Interviewer: What chemical problem does this site on 5-hydroxyisourate hydrolase pose?

Designer: Its strands present leucine, valine and proline, while neighbouring loops offer a tyrosine, arginines and exposed backbone. A binder has to cover the nonpolar surface and also accommodate those polar groups. Every structure and binding outcome here is computed, not measured.

Interviewer: The target sequence is: MAAPGSPLTTHVLNTAVGVPGSNMTVLLYQQDTSTAVWRLITTGVTNADGRCPGLISRELFTSGVYKLHFDTAAYWGSLGEDSFYPYVEIVFTISNPADHFHVPLLLSRFSYSTYRGS

The starting minibinder, of 72 residues, is: QYFFFAFASGDPGSEGDQAAEFMIHQLEGSPDATPEDVRIQLRVLELMAEDISPERFARFRERLERLLAQLQ

This is the structural model for those sequences.
């Protein structure tokens, strides 16, 4: 399934209990090639399905290095839990922005993983 | 946290399939696995369904259901 209007998608899965990670703040950055500074592109909040529609438009999605920042400690805190990770960041390179990229976060209180989908 | 199979094989091909395989394999090998652990993994599998080939999804679900029956 393609994500209409967004070349980059994420999905937060709470693997500790098997539910979507809803109401999580997610920030998307792109790294400036000359200064290496992270430029904030989008601030979003995961919906009831654990997804964040509209992370970036095709117009803004260029090749380069990106970072997704997930406010995981606030997420666990809202559920009455603590977490080993204050936040999680996934850094990745886009070589062909014409493609579609899916970068999920599989999250528990003491571990996380990701993979690249499309 | 790493998908060692993916590193050893280069491009994983079916990225969600390999993630699901890793998690299920770890659960199948766990001496402390409980029925609730398996039920949680079934829910995670459903959430990942779009990233898993339909053929493999059915096989993954069957493995988890068999494990659940063995533990109950």
């Amino acid at each position: 399934m393609a994500a209409p209007g967004s070349p980059l998608t994420t999905h937060v899965l709470n693997t500790a209990v098997g539910v979507p990670g809803s109401n999580m703040t997610v920030l998307l950055y792109q790294q400036d090639t000359s200064t290496a500074v992270w430029r904030l592109i989008t601030t979003g909040v995961t919906n009831a399905d654990g997804r964040c529609p509209g992370l970036i438009s095709r117009e803004l999605f260029t090749s380069g290095v990106y970072k997704l920042h997930f406010d995981t400690a606030a997420y666990w805190g809202s559920l009455g839990e603590d977490s080993f990770y204050p936040y999680v960041e996934i850094v990745f390179t886009i070589s062909n922005p014409a493609d579609h990229f899916h970068v999920p976060l599989l999250l528990s209180r003491f571990s996380y993983s990701t993979y690249r989908g499309s | 946290q790493y998908f060692f199979f993916a590193f050893a094989s280069g491009d994983p091909g079916s990225e969600g399939d390999q993630a699901a395989e890793f998690m299920i394999h770890q659960l199948e090998g766990s001496p402390d696995a409980t029925p609730e652990d398996v039920r949680i993994q079934l829910r995670v599998l459903e959430l990942m369904a779009e990233d898993i080939s339909p053929e493999r999804f059915a096989r993954f679900r069957e493995r988890l259901e068999r494990l659940l029956a063995q533990l109950q």

How do they meet?

Designer: The binder's first helix lies against target L106, Y115 and R116. Its second covers the target stretch from L13 to P20 and also reaches R51, L106 and Y115. Each step edits the binder, beginning from the running best.

Interviewer: What comes of R59->E + E62->A + Q70->R?

Designer: Predicted binding is improved, and this becomes the running best. All three positions are in the third helix, with no lasting target contact before or after. The edits redistribute charge, but the contacts don't explain the gain.

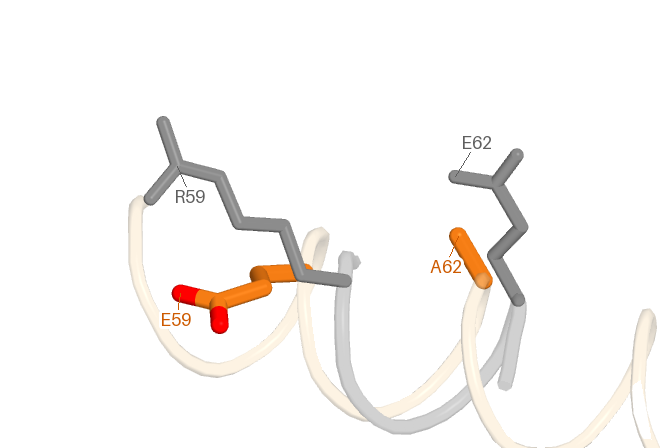
R59->E + E62->A, with old side chains gray and new ones orange; target residues, blue in other close-ups, are too distant to appear. Here and below, any dashes link polar atoms that lie close in one sampled model; some don't hold up in repeat predictions, and the text doesn't count them.

Interviewer: And I40->F + L47->Y + M48->V, in the second helix?

Designer: Predicted binding is greatly reduced. In the running best, binder I40 rests on target A16 and V17, L47 on target L13, V19 and P20, and M48 on target Y115. The variant can't be placed reliably. The rings may crowd the surface, or valine may lack methionine's reach, but this step can't separate those possibilities.

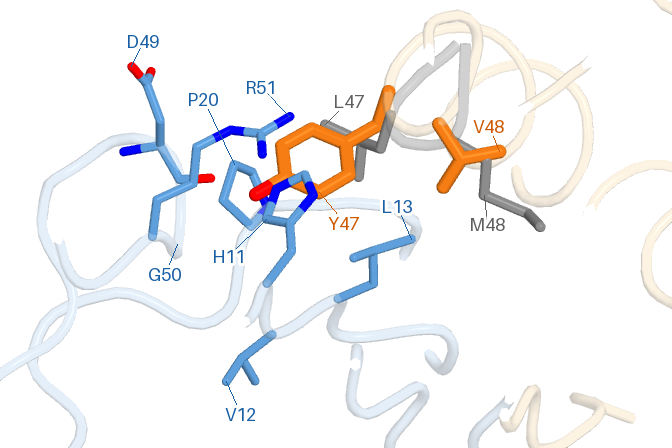
L47->Y + M48->V, overlaid on the earlier pose, near target H11, L13, P20 and R51.

Interviewer: What about G10->S + G13->F?

Designer: The pair improves predicted binding and is carried forward. Binder position 10 is in a loop and 13 in the first helix, and neither settles against the target in either version. Replacing flexible glycines might steady the binder's own shape, though that is an inference the contacts can't support directly.

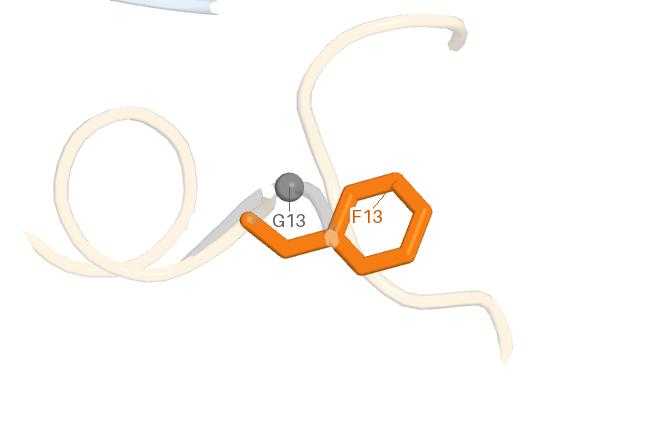
G13->F, with no target residue near enough to show.

Interviewer: How does G16->V fare?

Designer: It sharply reduces predicted binding. Binder G16, in the first helix, only grazes target Y115, whereas valine presses against it. Glycine has no side chain, so it may leave room for the tyrosine to lie close to the helix. An added contact need not be a favorable one.

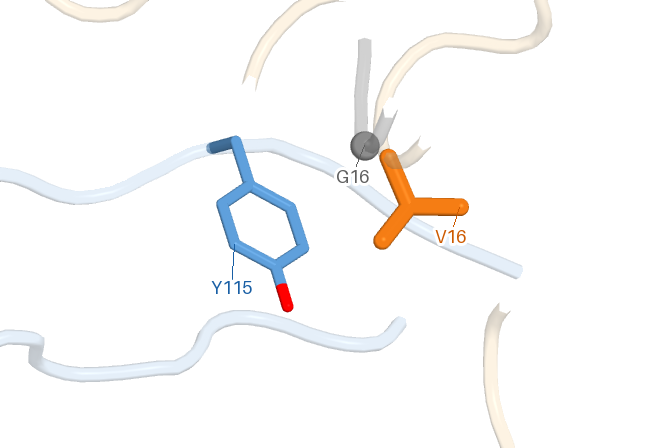
G16->V beside target Y115.

Interviewer: And G16->I?

Designer: Again, predicted binding is greatly reduced. Isoleucine reaches target Y115, R116 and G117, but binder A19 loses its contact with Y115. The branched side chain may act as a wedge, touching more of the target loop while holding the tyrosine away from the next helical turn.

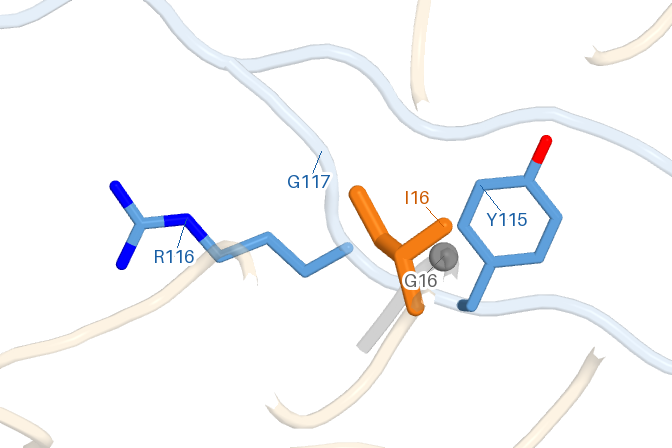
G16->I with target Y115, R116 and G117.

Interviewer: What happens with I40->V + L47->V + E50->Y?

Designer: There is a large reduction in predicted binding, and no dependable pose. The valines shorten the binder side chains that covered target A16 and V17 and the patch around L13. Tyrosine removes the negative charge that paired binder E50 with target R51. Lost packing, the lost salt bridge or both could be responsible.

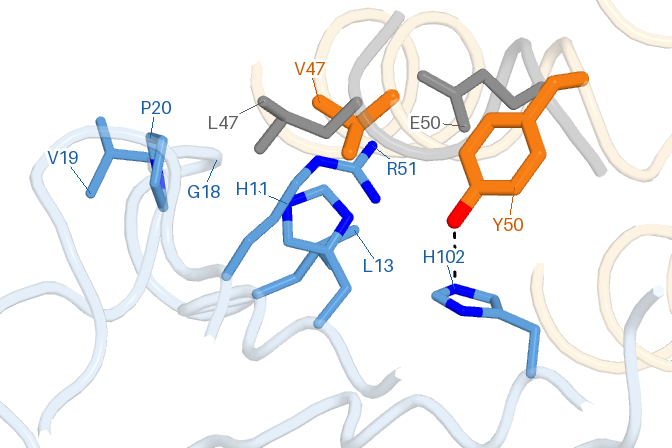
L47->V + E50->Y near target L13, V19, P20 and R51.

Interviewer: Take R43->Y + D51->L.

Designer: Predicted binding is strongly reduced, and the binder's placement becomes uncertain. Binder R43 normally hydrogen-bonds to the backbone of target V17 and lies over G18, while binder D51 both touches and hydrogen-bonds to target Y115. Leucine's side chain can't form such a bond, and tyrosine lacks arginine's flexible reach, so either edit may remove a polar anchor.

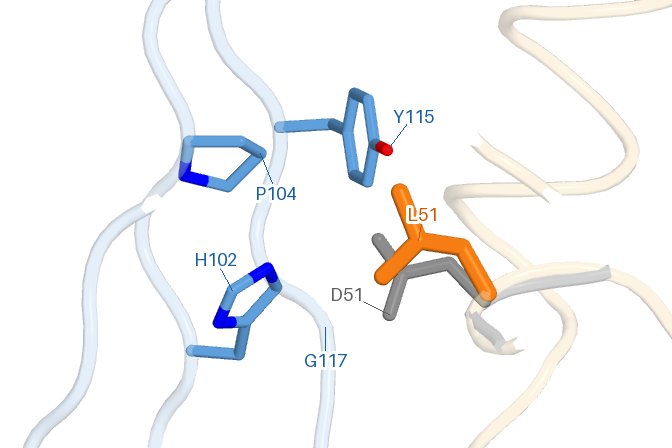
D51->L, overlaid on the earlier pose, with target H102, P104, Y115 and G117.

Interviewer: Where does G16->F + I40->T lead?

Designer: To greatly reduced predicted binding. Phenylalanine leans on target Y115, and threonine keeps target V17 but gives up A16. The earlier single edits make bulk at binder position 16 a likely cause, though the smaller, more polar threonine could contribute.

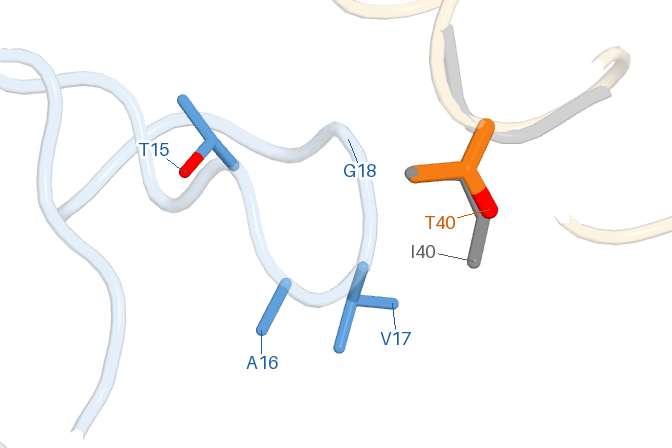
I40->T beside target T15, A16, V17 and G18.

Interviewer: And E15->G + G16->V + M23->F, all in the first helix?

Designer: Predicted binding is reduced. Binder E15 lay against target Y115 and R116, while glycine only skims Y115. Valine again presses on that tyrosine, and position 23 trades methionine's packing against target L106 for a faint touch on S113. Valine was costly alone, so the other edits needn't be at fault.

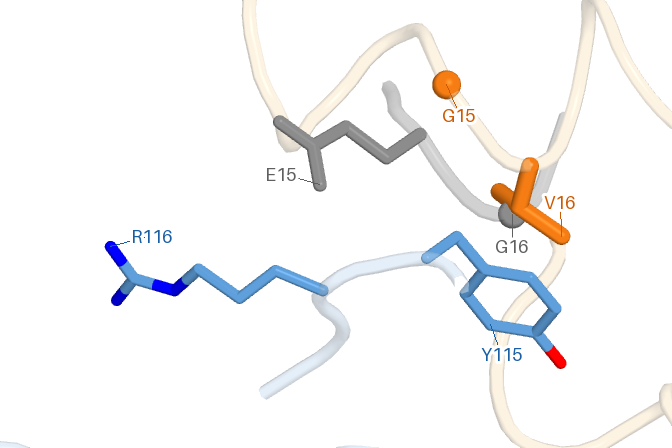
E15->G + G16->V with target Y115 and R116.

Interviewer: What does A19->F + I40->H + V44->Y do?

Designer: It reduces predicted binding severely, leaving no trustworthy pose. Binder A19 sat against target Y115, I40 against target A16 and V17, and V44 against target T15. Each aliphatic side chain becomes a rigid ring, and there may be too little room for one or more of them.

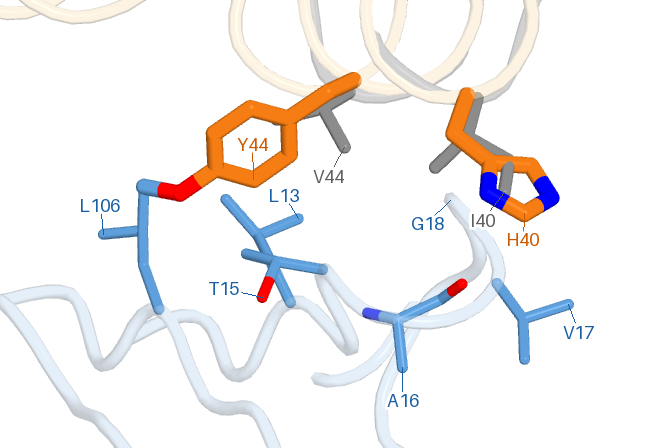
I40->H + V44->Y near target T15, A16, V17 and L106.

Interviewer: How about L47->F + D51->Q?

Designer: Predicted binding is much reduced, with the pose unresolved. Phenylalanine remains nonpolar, but its flat ring may fit target L13, V19 and P20 less well than leucine. Glutamine can hydrogen-bond, but is longer than the aspartate that met target Y115, and uncharged. Broadly similar chemistry appears insufficient for at least one of these positions.

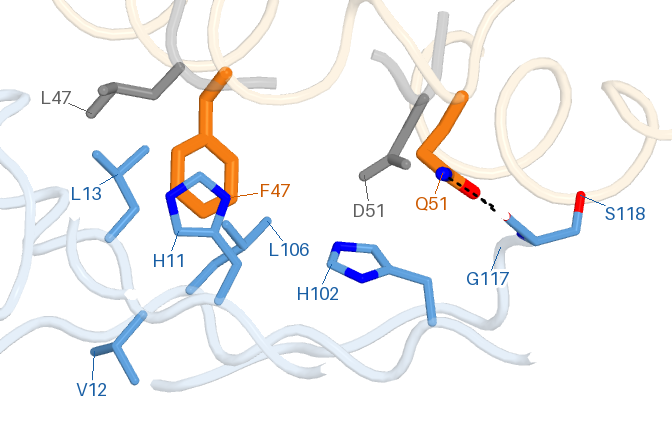
L47->F + D51->Q among target H11, L13, H102 and L106.

Interviewer: And G16->Y + M23->V + M48->Y?

Designer: These also greatly reduce predicted binding, and no clear placement emerges. Both binder methionines lay against target L106, with M48 also reaching Y115. Neither short valine nor rigid tyrosine mimics their flexible chains, but the ring at binder position 16 might account for the loss by itself.

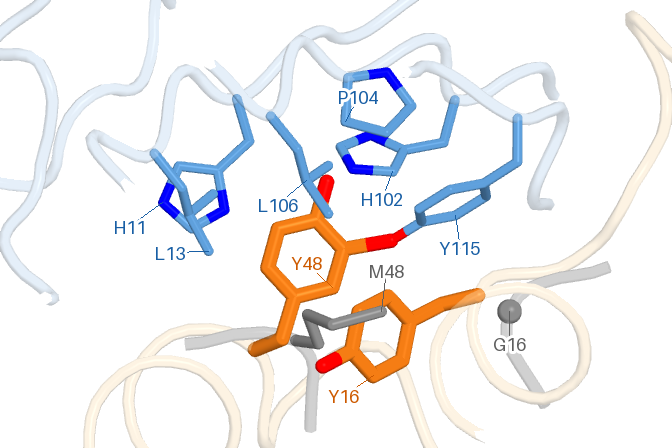
M48->Y + G16->Y near target L13, P104, L106 and Y115.

Interviewer: What about E15->G alone?

Designer: Predicted binding is improved, and the edit joins the running best. Glutamate packed against target Y115 and R116, whereas glycine just brushes them. An acid near an arginine might look attractive, but their modelled contact was packing rather than a salt bridge. Removing the side chain may let this target loop settle more comfortably.

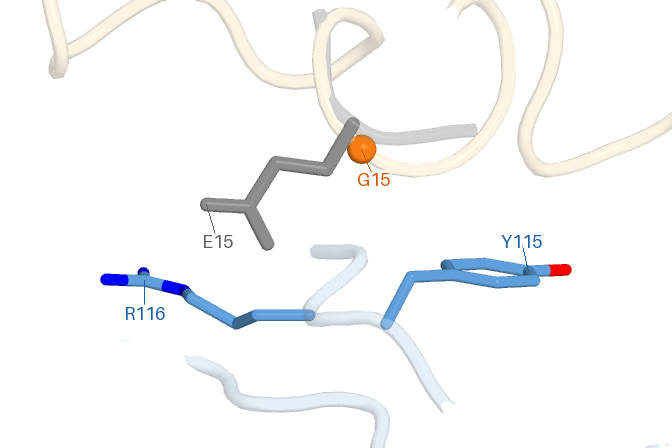
E15->G beside target Y115 and R116.

Interviewer: And I24->V?

Designer: Predicted binding is essentially unchanged, so the running best keeps isoleucine. Neither side chain at this first-helix position makes a persistent target contact, consistent with the loss of one carbon mattering little.

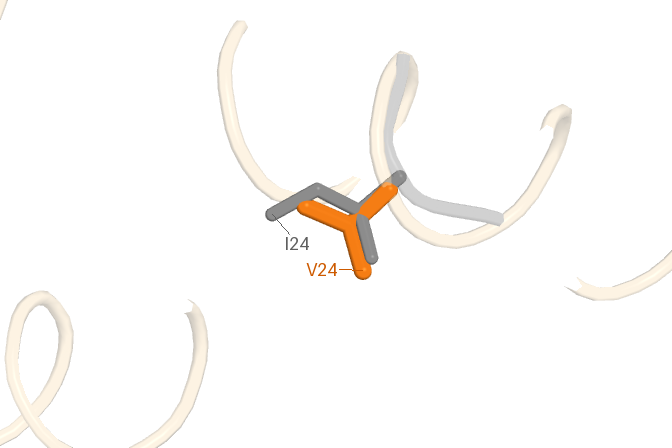
I24->V, with no target residue close enough to draw.

Interviewer: What follows from R43->L + L47->V?

Designer: A large reduction in predicted binding. Leucine still covers target G18 but loses the hydrogen bond to the V17 backbone. Valine touches target H11 and L13, giving up V19 and P20, and binder M48 loses target L106. The remaining nonpolar contact apparently can't replace what arginine and leucine supplied together.

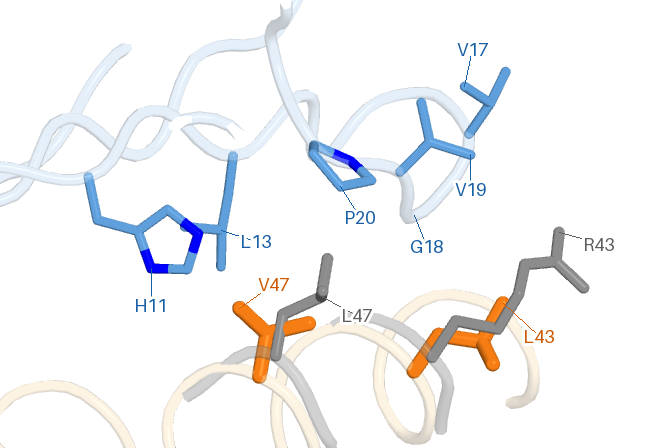
L47->V + R43->L with target H11, L13 and V17 through P20.

Interviewer: How does M23->F + V44->I compare?

Designer: It leaves predicted binding about unchanged and isn't kept. Phenylalanine holds target L106 and adds S113, isoleucine stays on target T15, and binder M48 slips off L106. These larger nonpolar residues seem tolerated together, although a gain and a loss could be cancelling.

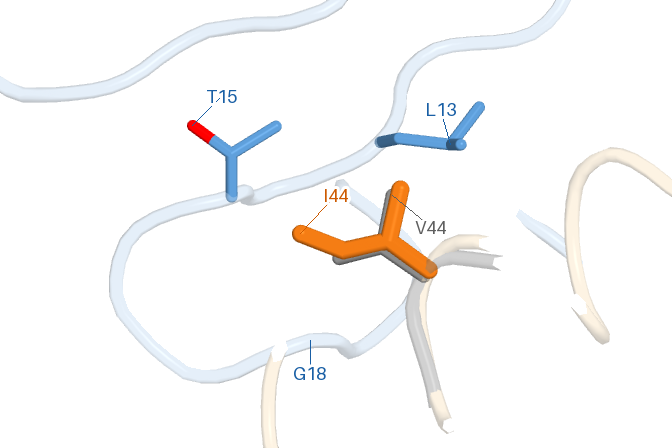
V44->I near target L13, T15 and G18.

Interviewer: And P12->A + G16->I?

Designer: Predicted binding is sharply reduced. Binder P12, in a loop, lightly touched target G117 and S118, and alanine has no stable contact. Isoleucine again bears on target Y115. Since it caused a large loss alone, this says little about the proline.

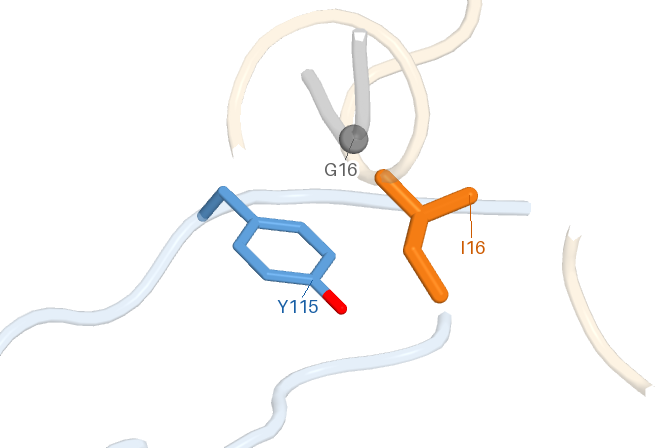
G16->I next to target Y115.

Interviewer: What happens with G16->W?

Designer: Tryptophan greatly reduces predicted binding. Where glycine scarcely met target Y115, the ring packs against both Y115 and L106. The binder shifts, however, and its D51 loses both packing and hydrogen bond with Y115. Making room on the first helix seems to cost an anchor on the second.

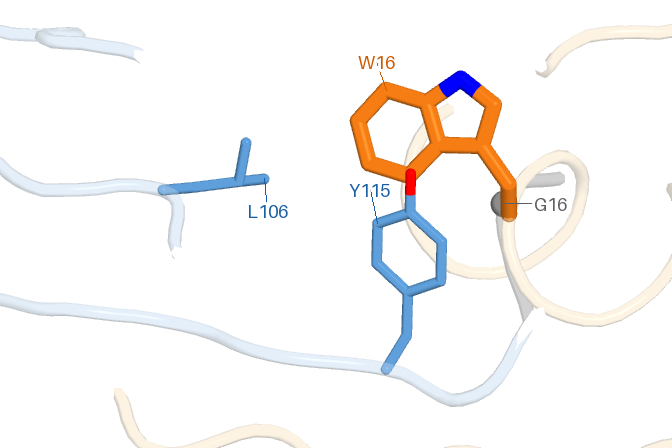
G16->W with target L106 and Y115.

Interviewer: And I40->A?

Designer: Predicted binding is roughly unchanged, and the running best stands. Alanine keeps target V17 but not A16, and binder M48 loses target L106. Isoleucine's bulk therefore looks dispensable. The earlier losses involving position 40 may owe more to the accompanying edits, although alanine can't tell us whether rings or polar groups fit.

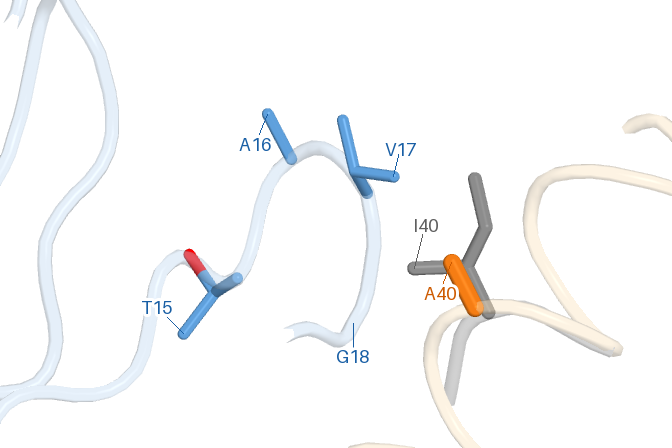
I40->A beside target T15, A16, V17 and G18.

Interviewer: Which design is best overall?

Designer: The one carrying G10->S + G13->F + E15->G + R59->E + E62->A + Q70->R. Its predicted binding is greatly improved over the start, and its interface is modelled with confidence.

Its sequence is: QYFFFAFASSDPFSGGDQAAEFMIHQLEGSPDATPEDVRIQLRVLELMAEDISPERFAEFRARLERLLARLQ

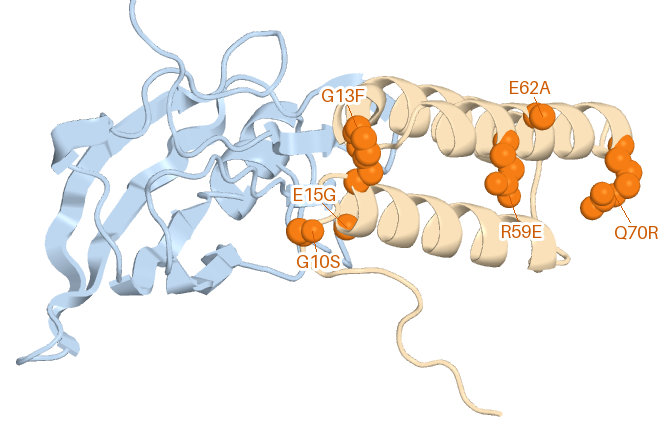
The final complex, with the target pale blue, the binder pale orange and side chains that differ from the start as orange spheres.

Interviewer: So what does this target want from a binder?

Designer: The predictions favor keeping the second helix's nonpolar face: binder L47 on target L13, V19 and P20, V44 on target T15, and M48 on target L106 and Y115. Position 40 can be isoleucine or alanine. They also favor retaining its polar partners, with binder R43 bonding to the target's V17 backbone, E50 pairing with target R51, and D51 bonding to target Y115. Apart from position 40, that evidence comes from combined edits, so individual contributions remain uncertain.

On the first helix, they favor a nonpolar side chain at 23 against target L106, and very small residues near target Y115: binder G15, G16 and A19. Edits away from the interface can help too, for reasons the contacts don't reveal. They argue against adding several rings to the contact face at once, stripping its polar anchors and, most clearly, putting a branched or aromatic side chain at binder position 16.